# Side-chain swaps in a minibinder against a bS18 acetyltransferase

The target is the [ribosomal protein bS18]-alanine N-acetyltransferase from Lachnospiraceae. Its site spans strands, loops and neighboring helices, where aromatic side chains lie among many acidic ones.

Target sequence: MVISRMKTEDVTDAARIEEKIFSTPWSEQSFLEALEQEYTVFFAAKKKEHCVGYIGAYFAADEAEITNVAVEMEYRRRHIAEALVAEMQKEAAGRGTHSIFLEVRCSNTGAIALYQKMGFSICGTRRGFYEKPKEDAYVMVYTPEISTTTGED

The 75-residue minibinder meets this site with two helices and starts as: SRLEAYLRQLQEALETLQAARARLLRLNAELAASPDGGSPAAKKLMESWREQIKNLDKVIDRLKFEIEKFKAALQ

All structures here come from modelling, and every effect on binding is predicted from them, with nothing measured. Each variant is compared with the parent sequence, the best design up to that point. Swaps are always in the binder, and the partners they touch belong to the target.

## Alanine 20 to valine

On helix 1, the binder's Ala20 rests against the target's Tyr39. What happens with valine there? The swap is expected to hurt badly. No reliable binding pose emerges, so we can only infer that a branched side chain crowds a close fit.

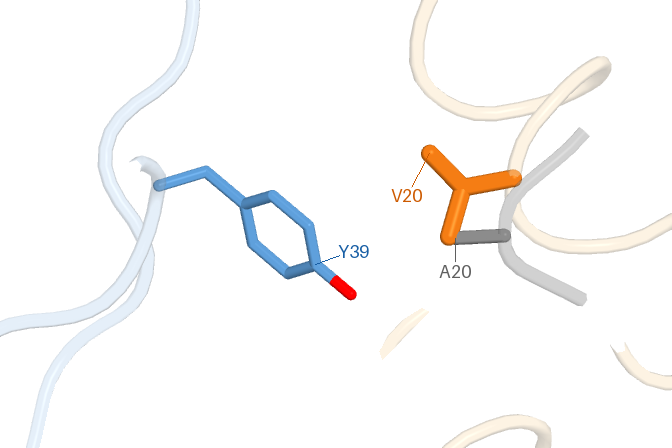
Alanine 20 to valine beside Tyr39, with the old side chain gray, the new one orange and target residues blue. These views use one predicted model apiece and draw its polar contacts as dashes; the text goes by what most predictions agree on, which may be fewer bonds.

## Lysine 44 to serine, leucine 45 to tyrosine, glutamate 51 to isoleucine

On helix 2, Lys44 forms a salt bridge with Glu19, Leu45 touches Gln29, and Glu51 hydrogen-bonds to Thr24. What comes of replacing all three? The calculation sees little difference, and the parent sequence stays. Ser44 has no lasting partner, Tyr45 still meets Gln29, and Ile51 lies against Trp26, so new packing may offset the lost polar contacts.

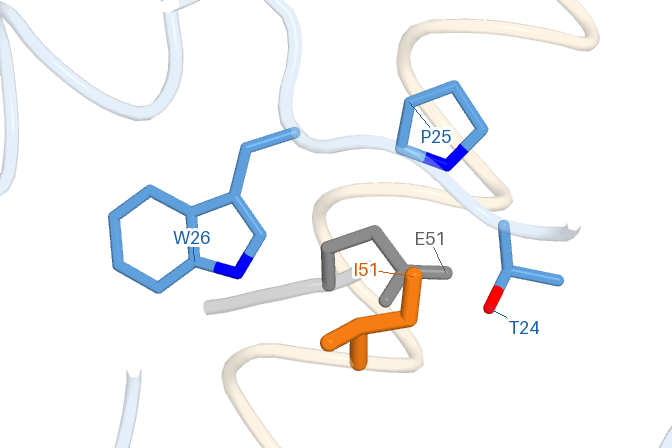
Glutamate 51 to isoleucine, with the target's Thr24, Pro25 and Trp26.

## Tyrosine 6 to glutamine, alanine 13 to serine, serine 48 to alanine

Tyr6 touches and hydrogen-bonds to Asp62, Ala13 sits against Ala60 and Ala61, and Ser48 hydrogen-bonds to Ser30 and the Ser27 backbone. How does this reshuffling of polar groups fare? It is strongly disfavored by the calculation, and the binder's placement becomes uncertain. Lost hydrogen bonds could be responsible, but no single swap can be blamed.

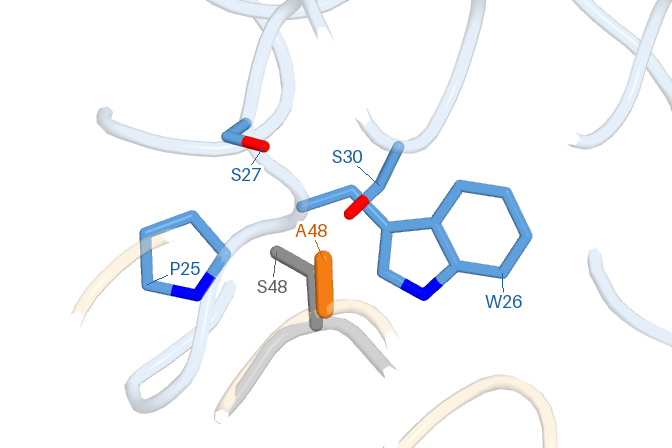
Serine 48 to alanine, overlaid on the parent's pose near the target's Ser27 and Ser30.

## Glutamine 9 to serine

Gln9, on helix 1, leans on Ala61. What does a shorter polar residue do? Serine is expected to hurt a great deal. The model finds no dependable pose, perhaps because serine cannot reach that target loop.

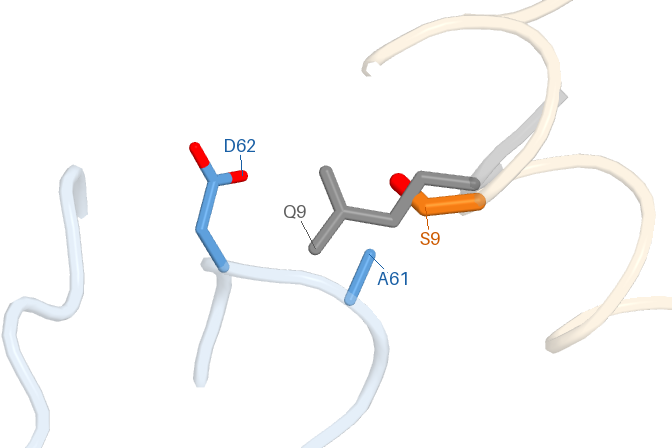
Glutamine 9 to serine, overlaid on the parent's pose beside the target's Ala61 and Asp62.

## Glutamate 47 to threonine, glutamate 51 to tyrosine, arginine 62 to leucine

Glu47 has no regular partner, and Glu51 bonds to Thr24. Arg62 makes salt bridges with Glu65 and Glu103 and touches Phe101, close to the target's similarly charged Arg126. What if all three lose their charge? The calculation heavily disfavors the variant and cannot place it with confidence. Losing the salt bridges is one plausible cause, though the swaps are not separated.

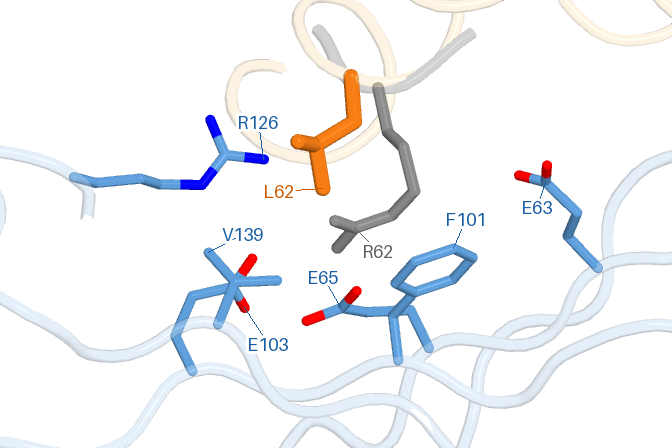
Arginine 62 to leucine, overlaid on the parent's pose near the target's Glu65, Phe101 and Glu103.

## Leucine 56 to isoleucine

Leu56, on helix 2, nestles against Tyr39 and Tyr58. Does its isomer behave differently? Isoleucine is expected to hurt severely, and its pose is unresolved. Branching next to the backbone may fit these rings poorly, and it generally suits a helix less well.

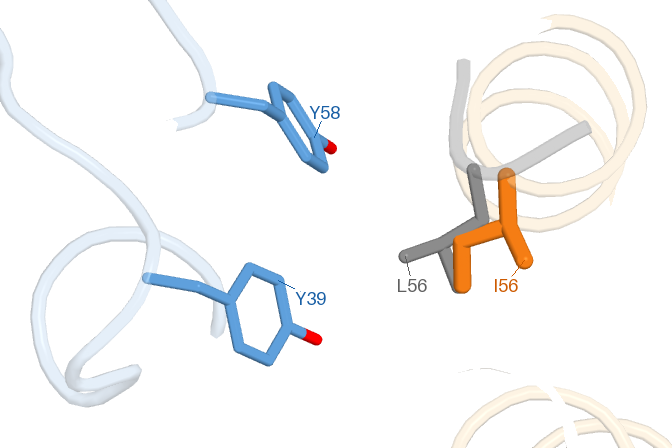
Leucine 56 to isoleucine, overlaid on the parent's pose with the target's Tyr39 and Tyr58.

## Arginine 62 to asparagine

Arg62 pairs with Glu65 and Glu103 on the target's strands. How does a neutral amide compare? It is disfavored by the calculation, with no trustworthy pose. Asparagine presumably lacks the reach and charge that these glutamates reward.

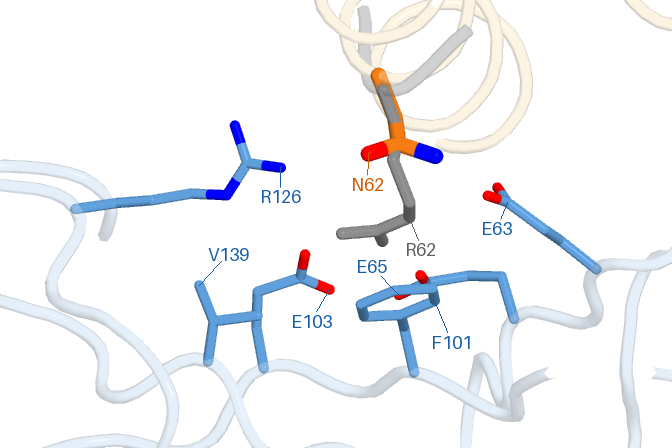
Arginine 62 to asparagine, overlaid on the parent's pose near the target's Glu63, Glu65 and Glu103.

## Tyrosine 6 to asparagine, glutamine 9 to histidine, glutamate 51 to leucine

Tyr6, Gln9 and Glu51 meet the target's loops at Asp62, Ala61 and Thr24, respectively. Where do these swaps lead? Together they are expected to hurt. The modelled arrangement is too uncertain for contacts to explain why.

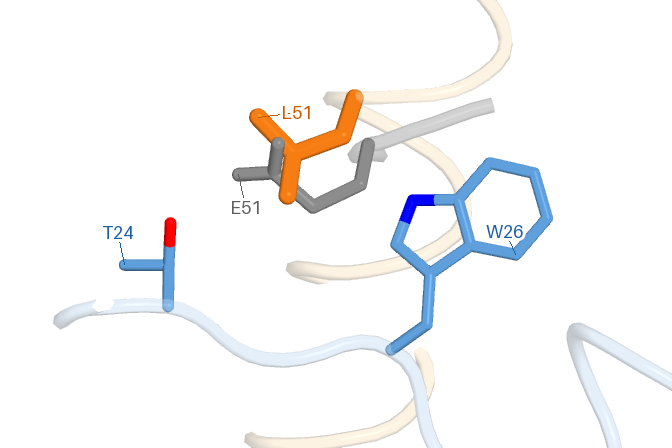
Glutamate 51 to leucine beside the target's Thr24 and Trp26.

## Asparagine 55 to histidine

Asn55, on helix 2, lies against Tyr58 and Thr67. What does a polar ring do here? Histidine is favored by the calculation and enters the parent sequence. It keeps both contacts and adds a hydrogen bond to Glu65, while the binder's Arg62 gives up its bridge to Glu103 and settles against Glu63. The ring probably reaches the acid without sacrificing packing.

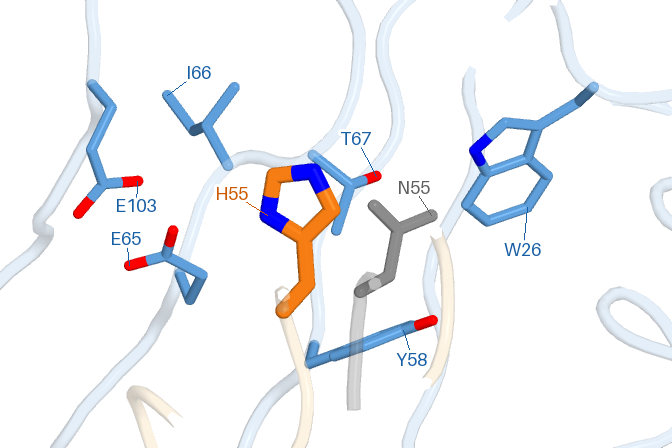
Asparagine 55 to histidine among the target's Tyr58, Glu65 and Thr67.

## Glutamate 51 to asparagine

Glu51 now both touches Thr24 and hydrogen-bonds to it. What about something shorter and neutral? This swap is expected to hurt. Asn51 only grazes Thr24 and Trp26, and the binder's Leu56 loses Tyr39. Too little reach is the likely reason.

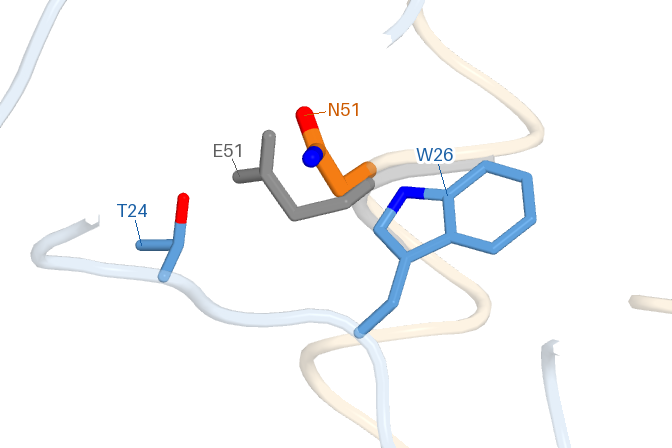
Glutamate 51 to asparagine, with the target's Thr24 and Trp26.

## Leucine 45 to glutamine, glutamine 52 to asparagine, arginine 62 to histidine

Leu45 touches Gln29, Gln52 rests on Trp26 and bonds to Ser30, and Arg62 now bridges Glu63 and Glu65. How do the replacements add up? They are strongly disfavored by the calculation.

Hydrogen bonds do form, from Gln45 to Ser27 and Ser30, from Asn52 to Tyr58, and from His62 to Glu63. But the salt bridges go, the binder's Leu17 leaves Ala60, and its Lys54 leaves Phe129. These losses appear to outweigh the new bonds.

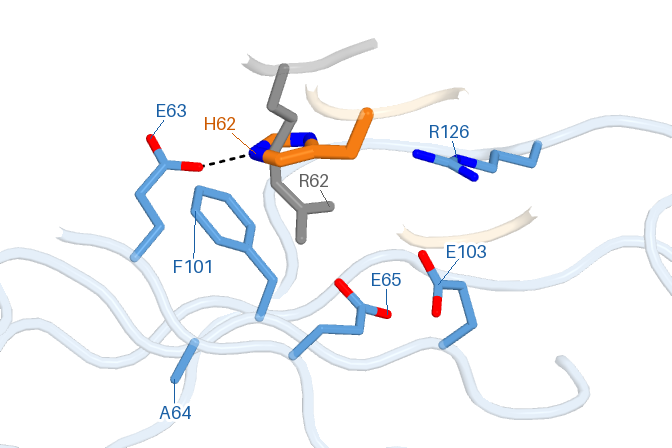
Arginine 62 to histidine near the target's Glu63, Glu65 and Phe101.

## Arginine 62 to glutamate

Arg62 pairs with Glu63 and Glu65, yet also lies near the target's positive Arg126. What does reversing its charge do? The reversal is expected to hurt greatly and leaves the pose in doubt. Repulsion from the acids probably exceeds any attraction to Arg126.

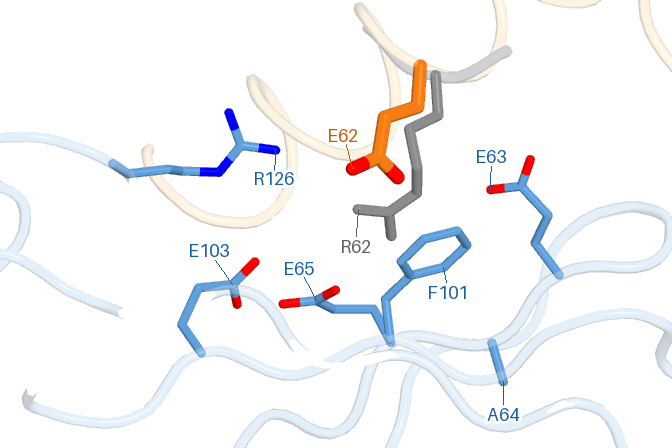
Arginine 62 to glutamate, overlaid on the parent's pose near the target's Glu63, Glu65 and Arg126.

## Lysine 58 to leucine

Lys58, on helix 2, forms a salt bridge with Glu103 and lies along it and Phe129. How does a hydrocarbon side chain compare? Leucine is strongly favored by the calculation and is carried forward. It fits against Glu65, Glu103, Arg126 and Phe129. Broader packing, along with removing a positive charge near Arg126, may be worth more than the bridge.

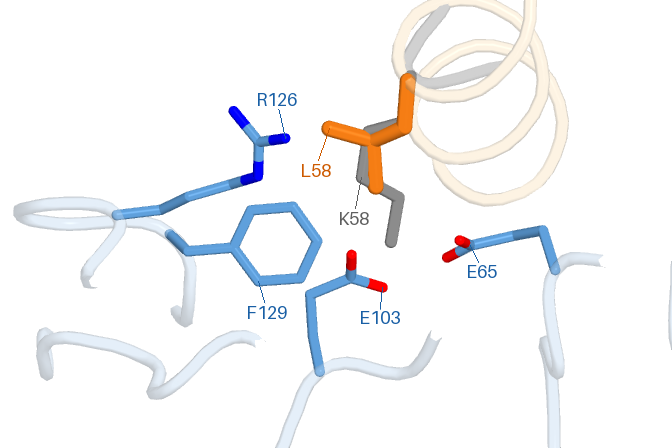
Lysine 58 to leucine among the target's Glu65, Glu103, Arg126 and Phe129.

## Tyrosine 6 to alanine, lysine 44 to leucine, leucine 58 to phenylalanine

Tyr6 bonds to Asp62, Lys44 pairs with Glu19, and Leu58 occupies the patch around Phe129. What follows from these nonpolar swaps? They are expected to hurt considerably.

Ala6 loses hold of the target, Leu44 touches Pro25, and Phe58 trades Glu103 and Phe129 for Phe101 and Val139. The binder's Arg62 also loses its bridge to Glu65. Missing polar anchors, the bulkier ring or both could be responsible.

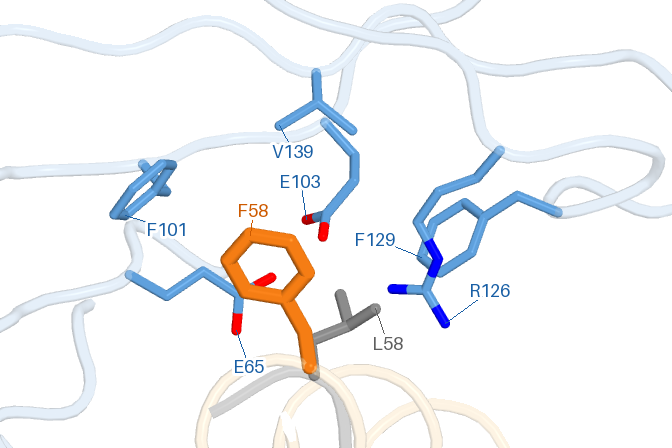
Leucine 58 to phenylalanine near the target's Phe101, Arg126, Phe129 and Val139.

## Glutamine 52 to leucine

Gln52 rests on Trp26 and hydrogen-bonds to Ser30, while its backbone bonds to Tyr58. How does leucine fare in this mixed setting? The calculation sharply disfavors it and settles on no convincing pose. Leucine's side chain cannot bond to Ser30, which suggests that the amide matters.

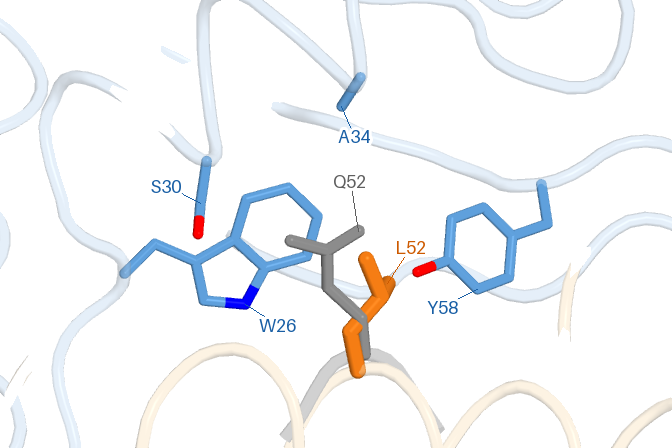
Glutamine 52 to leucine, overlaid on the parent's pose with the target's Trp26, Ser30 and Tyr58.

## Glutamate 66 to lysine

Glu66, late in helix 2, has no persistent target contact. Does a positive charge change anything? It is expected neither to help nor to hurt appreciably, so the parent sequence stays. Lys66 does form salt bridges with Asp62 and Glu63, but the cost of shedding water and fixing a flexible chain may cancel the gain.

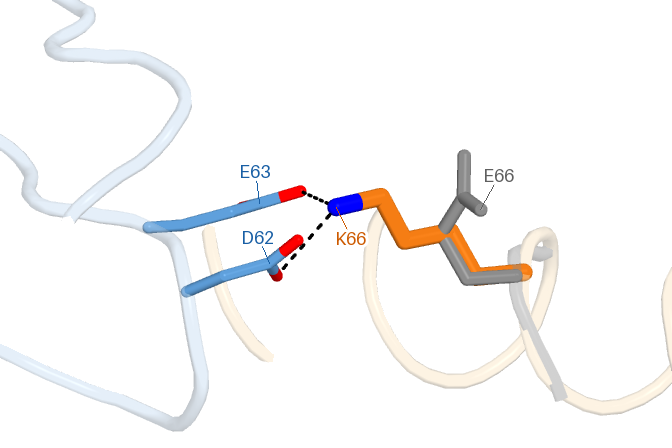
Glutamate 66 to lysine beside the target's Asp62 and Glu63.

## Leucine 17 to phenylalanine, leucine 45 to glutamine, glutamate 51 to arginine

Leu17 touches Tyr39 and Ala60, Leu45 meets Gln29, and Glu51 bonds to Thr24. What is the combined effect? The variant is expected to help and becomes the parent sequence.

Phe17 spreads across Tyr39, Tyr58, Phe59 and Ala60, although the binder's Leu56 loses Tyr39. Gln45 adds hydrogen bonds to Ser27 and Ser30. Arg51 makes a salt bridge with Glu18, lies along Phe22, Thr24 and Trp26, and bonds to the backbones of Thr24 and Thr67. Both aromatic packing and charge pairing plausibly contribute, but no swap can claim the credit alone.

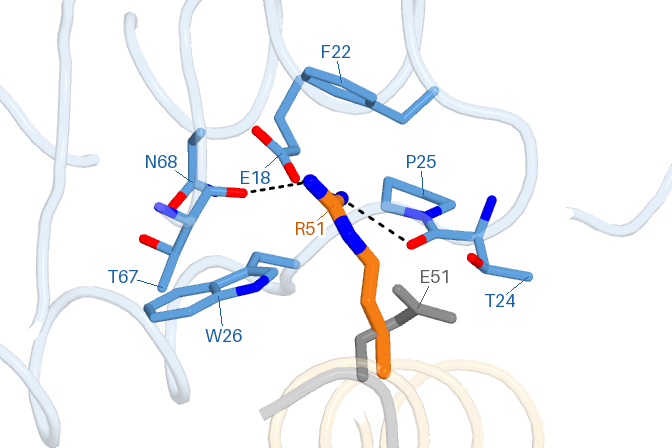
Glutamate 51 to arginine among the target's Glu18, Phe22, Thr24, Trp26 and Thr67.

## Lysine 44 to arginine

Lys44 pairs with Glu19 on a target helix. Does the kind of positive group matter? The calculation is roughly indifferent, and lysine stays. Arg44 only brushes Glu19, suggesting that this bridge contributes little.

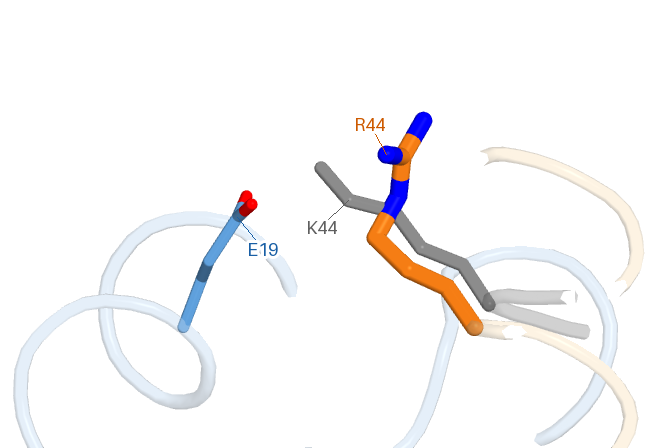
Lysine 44 to arginine beside the target's Glu19.

## Alanine 13 to glutamine

Ala13, on helix 1, sits against Ala60. What does a longer polar side chain bring? It is disfavored by the calculation. Gln13 keeps that contact and bonds to the Ala61 backbone, but the binder's Tyr6 loses Asp62 and its Gln9 loses Ala61. Despite new contacts elsewhere, the extra bulk seems to disturb the helix's fit.

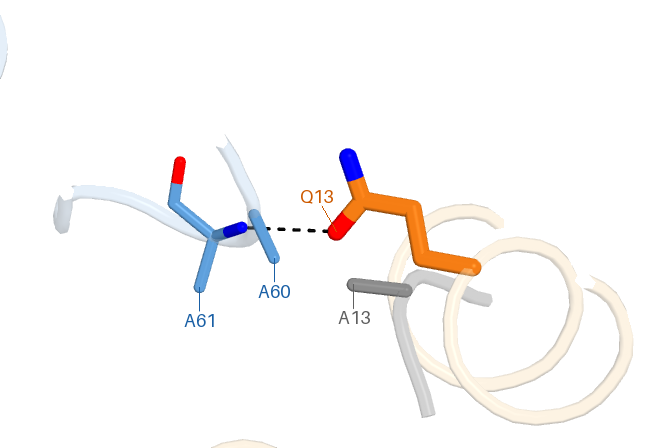
Alanine 13 to glutamine, with the target's Ala60 and Ala61.

## The resulting design

The best design overall carries Phe17, Gln45, Arg51, His55 and Leu58, and the calculation favors it over the start by a wide margin.

Its sequence is: SRLEAYLRQLQEALETFQAARARLLRLNAELAASPDGGSPAAKKQMESWRRQIKHLDLVIDRLKFEIEKFKAALQ

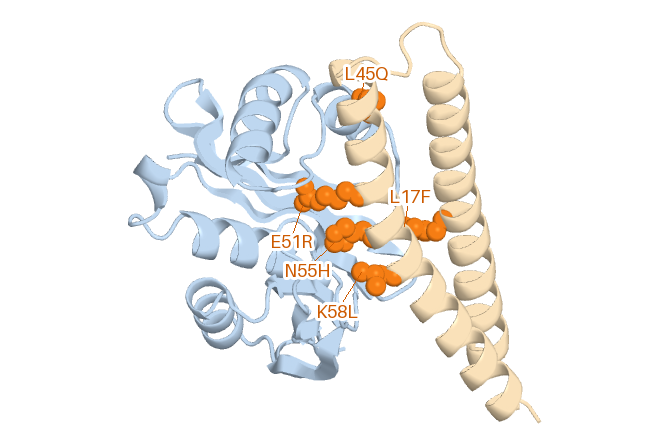
The whole final complex, with the target pale blue, the binder pale orange and side chains that differ from the start as orange spheres.

## What does this target want from a binder?

The predictions favor an interface carried mainly by the binder's helix 2. They prefer glutamine at 52 beside Trp26 and Ser30, histidine at 55 reaching Glu65, leucine at 56 against Tyr58, leucine at 58 against Phe129, and a long, positive arginine at 62 among the strand glutamates. The binder's aromatic Phe17, polar Gln45 and positive Arg51 are favored as a set.

On helix 1, the predictions favor small alanines at 13 and 20 and glutamine at 9. The binder's Tyr6 may matter too, though it is only swapped in company.

They argue against added bulk at 13 or 20, shortening 9 or 51, leucine at 52, isoleucine at 56, and removing or reversing the charge at 62. Salt bridges from 44 and 66 are expected to add little, so a new contact is best judged by where it sits and what it displaces.